The binder covered a loop-rich surface of its target, a flavin reductase family protein from Actinomycetota. This surface offered exposed hydrophobic side chains, a cluster of arginines and a small acidic patch, which the 74-residue minibinder met with its helices and the loop between helices 3 and 4.

Target sequence: MGPEHPSGIHDEHPFVTPEVDRDPVRRLRGRLAAPVTVWTAGTVAARAGLTISSVLIAEGEPARVLGLMSDLTDLWETIQDTGSFVMHVLDRSQGWLSDRFAFRVPSPGGPYAGLEITESSFGPVLAAVGTRAYCRVVEARTVGHAQLVDAAIEDLELADLDPLVHFRGRYAGLSTAR

Starting binder sequence: SLQETVFKKIKKAREEYPDKSKKEIAKEALKTMNYEEKAFLAELKQEMDEEGEINDSNYEIVIDKILEYIFENQ

Modelled complex:
């Protein structure tokens, strides 16, 4: 049965990789539990965004954000044009927002549709996410199959956060209550 | 079907750019896709290996497997 013949209860795909054959480096990456962020860039007419969980902060003056992204994404093309972006740190309740910007769900009208957006000189701001960094790209270089983006934090906003975590293909939160 | 549409766009990109790398062909195919079509690709990538990054944007791998599937069934 090919991928065009669903079972009626579940769709079947010929591309499922048995666990024994999965790339061990990808399995290692999945075990590195990660915060979930959304990076946004561009203008009203040409905006992009992408969920990114391979992110580090380097303290300094200025402090830096380091992140990995594919150069096949609209976000990559947009930050190459604008040189700036806004990084949003997602709350445990915001897996839905992560899914939109990871393109894991259909989003008629795009991932921004129906969201409250304000504009900044660094890019679109997702009003629903209060922890944000406003970043200017310093450099980018190829690392493996990704681009490593290195950006200076020029401004930031902090809000109470119960962080969204990604672990081995699943969303999780910390077991902490306030 | 959504799958038929996505597969046709990928096949077209390979046919239009036979001398380009797999990565370049993937880039050209993605330019022609809307958000629903990209969501379908993301779902296939997750089914291939759910342990990767949330947005494993290495669409090259999933597109390459789709091309193999298409031409095995000609």

All structures and binding effects described here came from computational prediction, and none from measurement at the bench. Each step made one or two substitutions in the incumbent, the best binder so far, and these were carried forward only if the variant replaced it.

## Step 1: K27T/E51F

Binder K27, in helix 2, rested against target L72. In the binder's loop, E51 formed salt bridges with target R31 and R168, touched R27 and shared a backbone hydrogen bond with G30. Replacing both was predicted to be severely damaging. No reliable bound arrangement emerged. Losing an acid among arginines was a plausible cause, though K27T may have contributed.

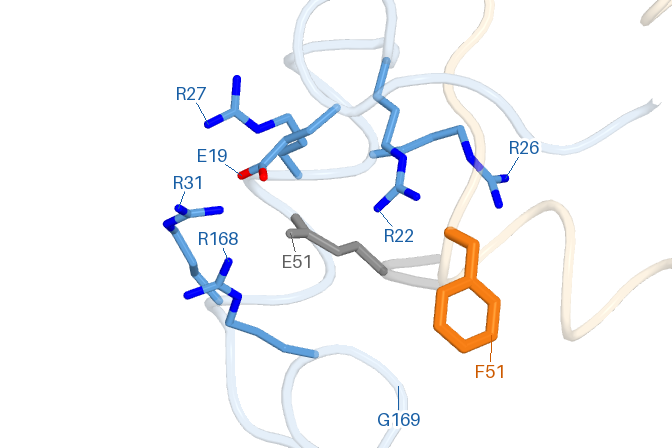
E51F overlaid on the earlier pose near target R27, R31 and R168, with the old side chain gray, the new one orange and target residues blue. Each close-up shows one of several predicted models, with close polar atoms joined by dashes; the text follows the consensus of the predictions, so the two can differ.

## Step 2: G52H

The binder's loop residue G52 only grazed target R26, R29 and H166. Histidine was predicted to be neutral, and the incumbent stayed. The new ring made little contact, while gains and losses elsewhere may have offset each other.

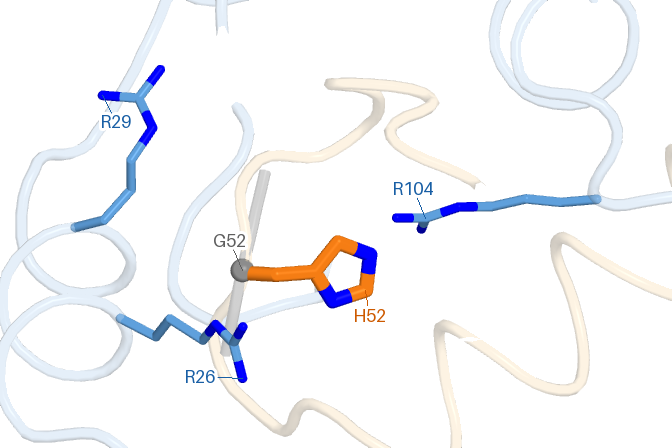
G52H beside target R26, R29 and R104.

## Step 3: A39V

In binder helix 3, A39 touched target V105. The valine variant was a better predicted binder and became the incumbent. V39 reached target F103 as well as V105, and nearby binder Y35 gained hydrogen bonds to the backbone of target R100 and V105. The two extra methyl groups probably filled hydrophobic space and helped seat the helix.

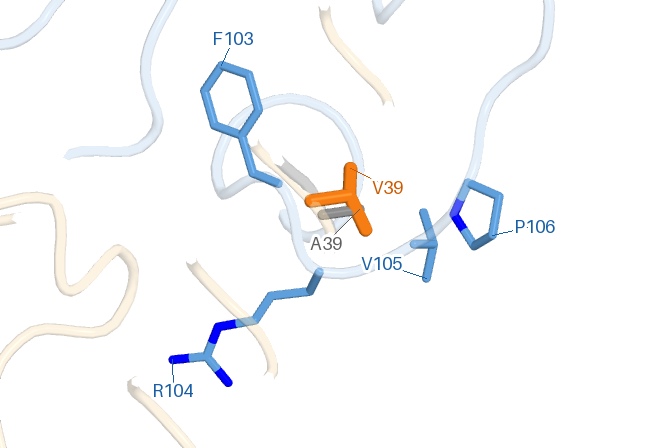
A39V with target F103 and V105.

## Step 4: D49Q/I66V

Binder D49, in the loop, contacted target R22 and formed a salt bridge with R26, while binder I66, in helix 4, lay against target F15. The pair was predicted to be tolerated but was not kept. Q49 hydrogen-bonded to R26 and V66 still reached F15, so each apparently preserved enough of its predecessor's role.

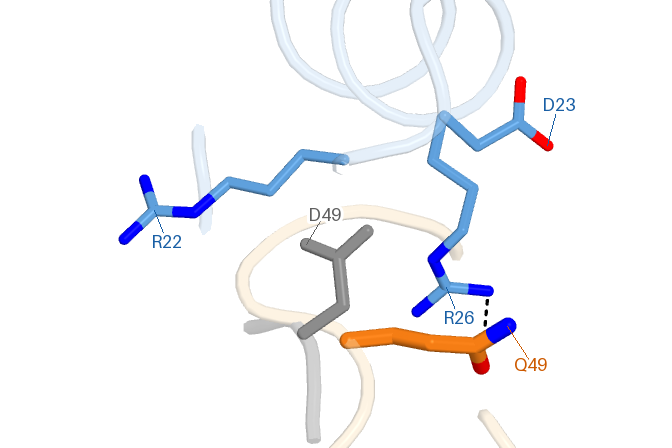
D49Q near target R22 and R26.

## Step 5: S57F

S57, in the binder's loop, lightly brushed target L50, S70, L72 and T73. Phenylalanine left predicted binding essentially unchanged, so serine remained. The ring merely skimmed S70, suggesting that added hydrophobic bulk offered little without a surface to bury against.

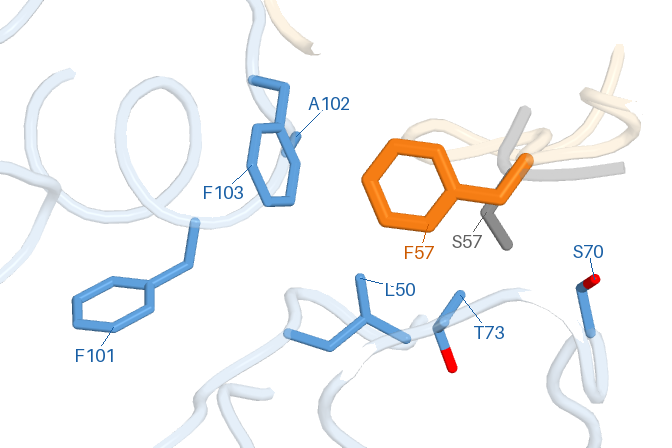
S57F near target L50, S70 and T73.

## Step 6: E47I/I66L

E47, in binder helix 3, had only marginal contact with target H5, I9, V16 and T17, and binder I66 touched target F15. These substitutions were predicted to be neutral and were set aside. I47 engaged target H13 and F15, and L66 retained F15. However, binder L44 lost its contact with F15, so packing may simply have been redistributed.

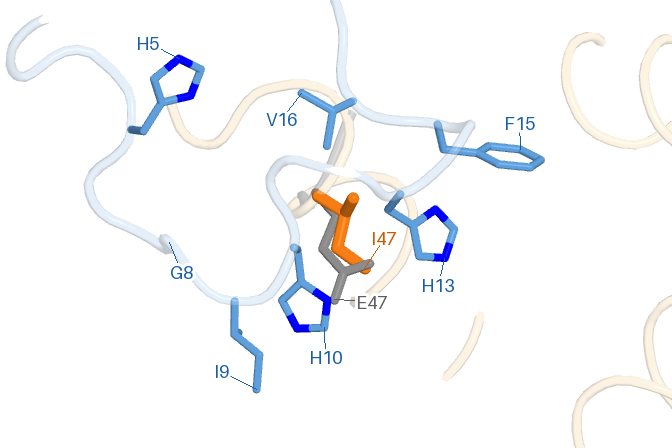
E47I with target H13, F15 and V16.

## Step 7: Q3F/I54S

Binder Q3, in helix 1, had no consistent partner. The binder's loop residue I54 nestled among target V36, T51, H166 and Y171, with its backbone hydrogen-bonded to R104. The variant was predicted to bind worse and was dropped. The binder shifted, with F3 meeting target H13, P14 and F15, and S54 turning to target R29. A small polar serine probably could not fill isoleucine's place, although either substitution might have driven the shift.

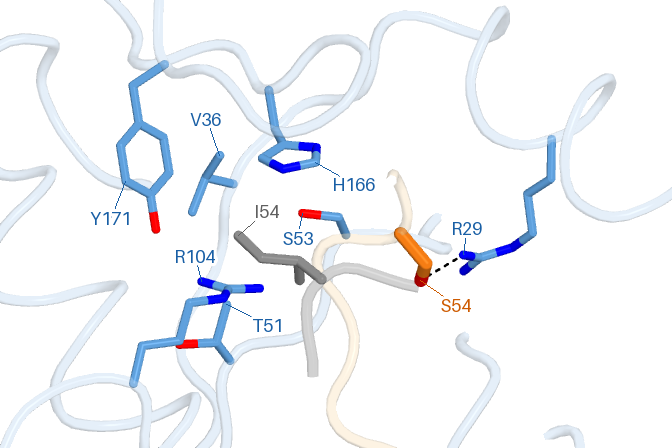
I54S amid target R29, V36, T51, H166 and Y171.

## Step 8: K38E

From binder helix 3, K38 formed a salt bridge with target D74 and leaned on F103. Reversing its charge was predicted to diminish binding sharply, and lysine stayed. The variant could not be placed on the target with confidence. Glutamate likely turned attraction to D74 into repulsion, while offering a shorter hydrocarbon stretch to F103.

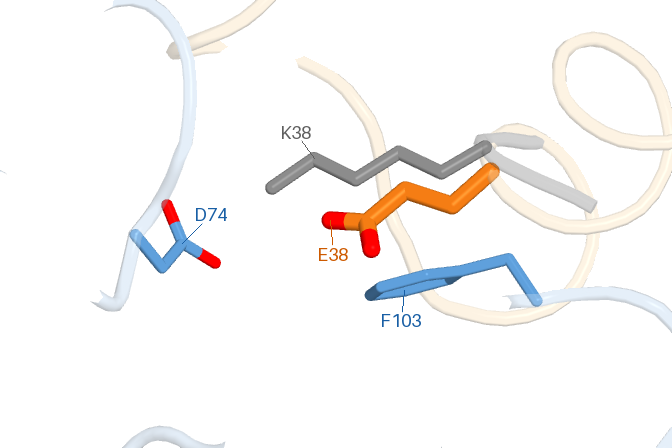
K38E overlaid on the earlier pose beside target D74 and F103.

## Step 9: Y35G

Y35, also in binder helix 3, lay against target F103, P106, S107, G110 and P111 and hydrogen-bonded to the backbone of R100 and V105. Glycine was predicted to be deleterious and was not adopted. G35 made no lasting contact, and binder E36 and K38 lost contacts too. Removing the ring probably loosened the whole patch, perhaps compounded by glycine's low helix propensity.

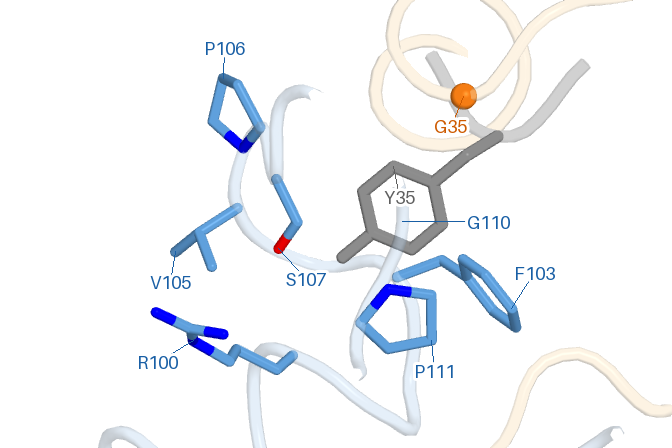
Y35G with target R100, F103, V105, P106 and P111.

## Step 10: I54P/Y59W

Binder I54 occupied the site lined by target V36, T51, H166 and Y171, whereas Y59, in binder helix 4, scarcely reached target L72 and F103. Together the substitutions were predicted to boost binding, and both joined A39V in the incumbent. P54 contacted target T51, S53, H166 and Y171, and W59 settled against L72 and F103. Proline may have stiffened the loop while keeping nonpolar contact, and the larger indole may have closed a gap, but their contributions were not separated.

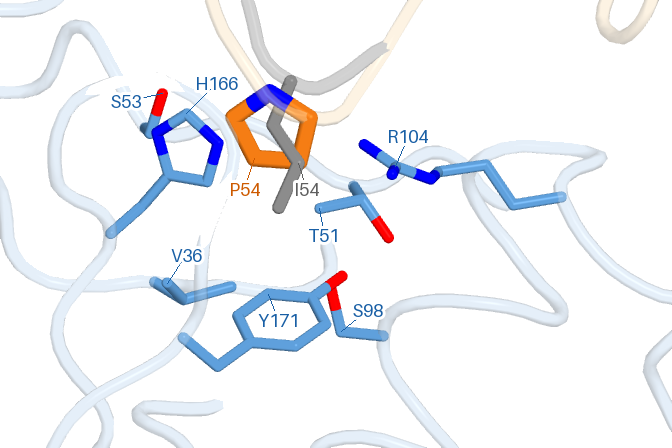
I54P among target T51, S53, H166 and Y171.

## Step 11: A26E/K65L

Binder A26, in helix 2, sat at the edge of target L72, and binder K65, in helix 4, lay along target F15. The result was a far poorer predicted binder and was discarded. E26 and L65 made much the same contacts as before, so the interface did not explain so large a loss. One possibility was that glutamate disturbed the binder's own packing.

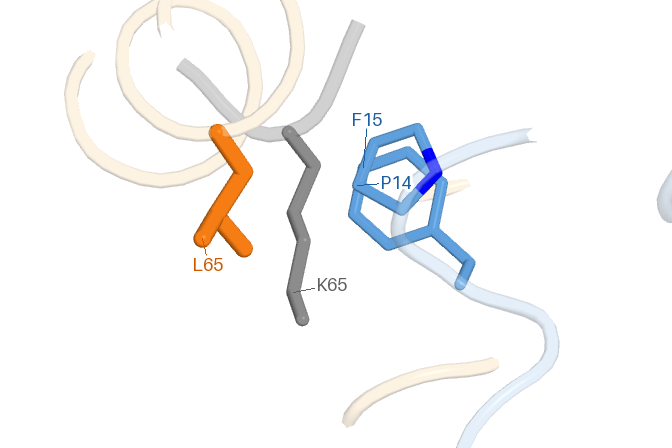
K65L next to target P14 and F15.

## Step 12: Y35Q

Binder Y35 still held its ring against the target loop from F103 to P111, along with its hydrogen bonds to the target backbone. Glutamine was predicted to be damaging, leaving the incumbent in place. Q35 kept only F103, and binder E36 lost target P106 and S107. A flexible polar group was apparently no replacement for the broad ring.

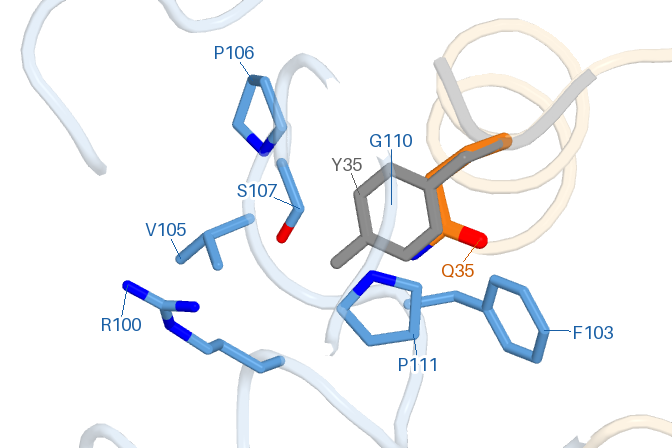
Y35Q near target F103, P106 and S107.

## Step 13: Y35H/E53A

This step changed binder Y35, on that same target loop, together with binder loop residue E53, which formed a salt bridge with target R29 and a hydrogen bond with S54. Predicted to bind worse, the variant was not retained. H35 kept target F103, P106, S107 and the bond to V105, but lost R100, G110 and P111. A53 made only a backbone hydrogen bond to target R104. The smaller ring, the missing salt bridge or both could have been responsible.

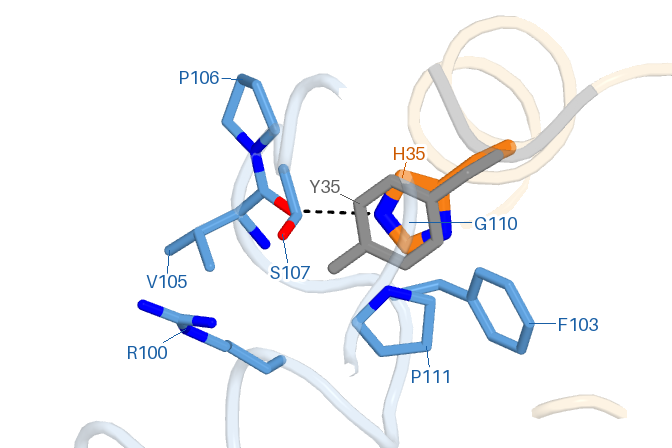
Y35H with target R100, F103, V105, P106 and S107.

## Step 14: E36D/E47Q

In binder helix 3, E36 touched target P106 and hydrogen-bonded to the S107 backbone, while binder E47 hovered near target F15, V16 and T17. The combination was predicted to be neutral and was not carried forward. D36 kept the hydrogen bond but lost P106, and Q47 gained a hydrogen bond to target H13. These modest changes may have balanced out.

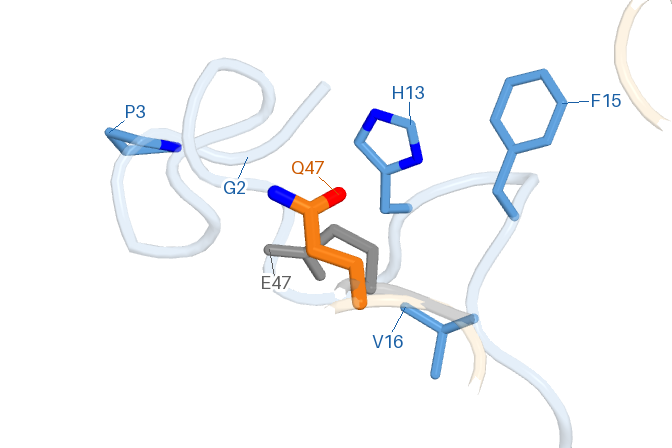
E47Q beside target H13, F15 and V16.

## Step 15: F40T/K45Q

Binder F40 had no regular target contact, and binder K45, also in helix 3, placed its positive charge near target R26. The substitutions were predicted to be tolerated without displacing the incumbent. Neither new residue engaged the target, suggesting that these positions, and any repulsion from R26, mattered little.

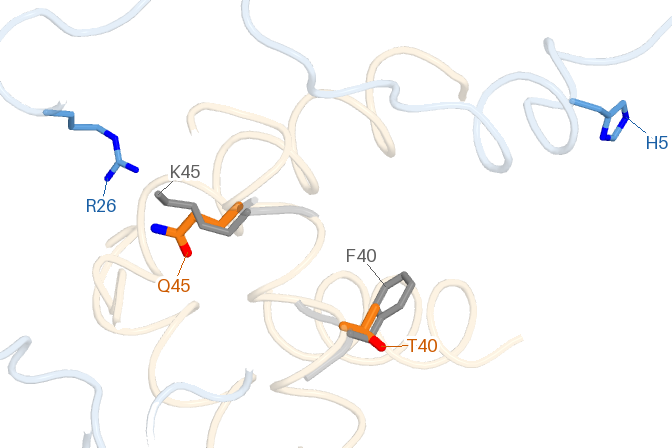
F40T/K45Q with target H5 and R26.

## Step 16: Y35W/E60A

Binder Y35 combined ring packing with hydrogen bonds to the backbone of target R100 and V105, while E60, in binder helix 4, hardly met target L72. The pair was predicted to diminish binding and was rejected. W35 touched target F103, S107 and P111 but made neither hydrogen bond, and A60 remained peripheral. Tryptophan probably fitted less well and lacked tyrosine's well-placed hydroxyl, though an effect of E60A could not be excluded.

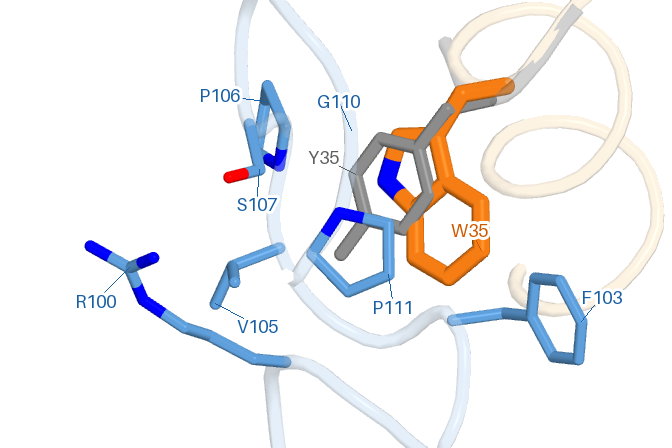
Y35W amid target R100, F103, V105, S107 and P111.

## Step 17: E47L/E50P

Binder E47 remained loosely associated with target F15, V16 and T17, and E50, in the binder's loop, just brushed target G169. This pair was predicted to be advantageous and entered the incumbent. L47 fitted against target H13, F15 and V16, P50 met target R22, and binder G52 gained a backbone hydrogen bond to target H166. Leucine may have covered the hydrophobic patch while proline restrained the loop. Because E47I/I66L had been neutral, hydrophobicity at position 47 could not be assumed to explain the gain alone.

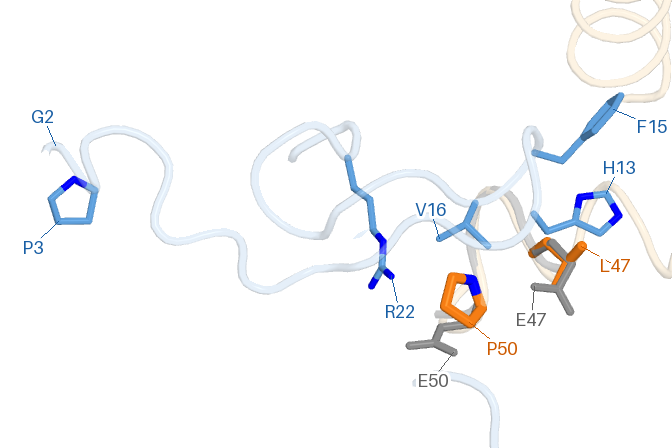
E47L/E50P with target H13, F15, V16 and R22.

## The resulting design

The best design overall carried A39V/E47L/E50P/I54P/Y59W. It was predicted to bind far better than the starting binder, and its interface was modelled with confidence.

Final binder sequence: SLQETVFKKIKKAREEYPDKSKKEIAKEALKTMNYEEKVFLAELKQLMDPEGEPNDSNWEIVIDKILEYIFENQ

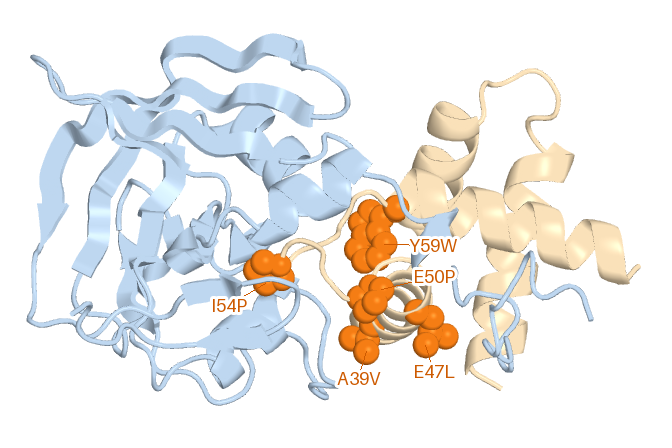
The whole final complex, with the target pale blue, the binder pale orange and side chains that differ from the start as orange spheres.

## What the target wanted

The predictions favored a close fit around target F103 and its loop. Tyrosine was preferred at binder position 35, where it alone among the residues tried hydrogen-bonded to the backbone of both target R100 and V105. Position 39 benefited from valine's extra hydrophobic bulk, and position 38 suited a lysine facing target D74. These lessons were the firmest because single substitutions supported them.

Paired substitutions suggested a large aromatic at binder position 59 against target L72 and F103, and leucine at 47 beside target F15, which binder L44, M48, K65, I66 and Y69 also covered. In the binder's loop, the predictions favored prolines at 50 and 54, with glutamates retained at 51 and 53 opposite target R168 and R29.

The predictions argued against an acid at binder position 38 and against replacing Y35. They also disfavored K27T/E51F, A26E/K65L and Q3F/I54S, without showing which member of each pair was responsible. Extra bulk at binder positions 52 and 57, where the larger side chains found little to touch, brought no predicted benefit.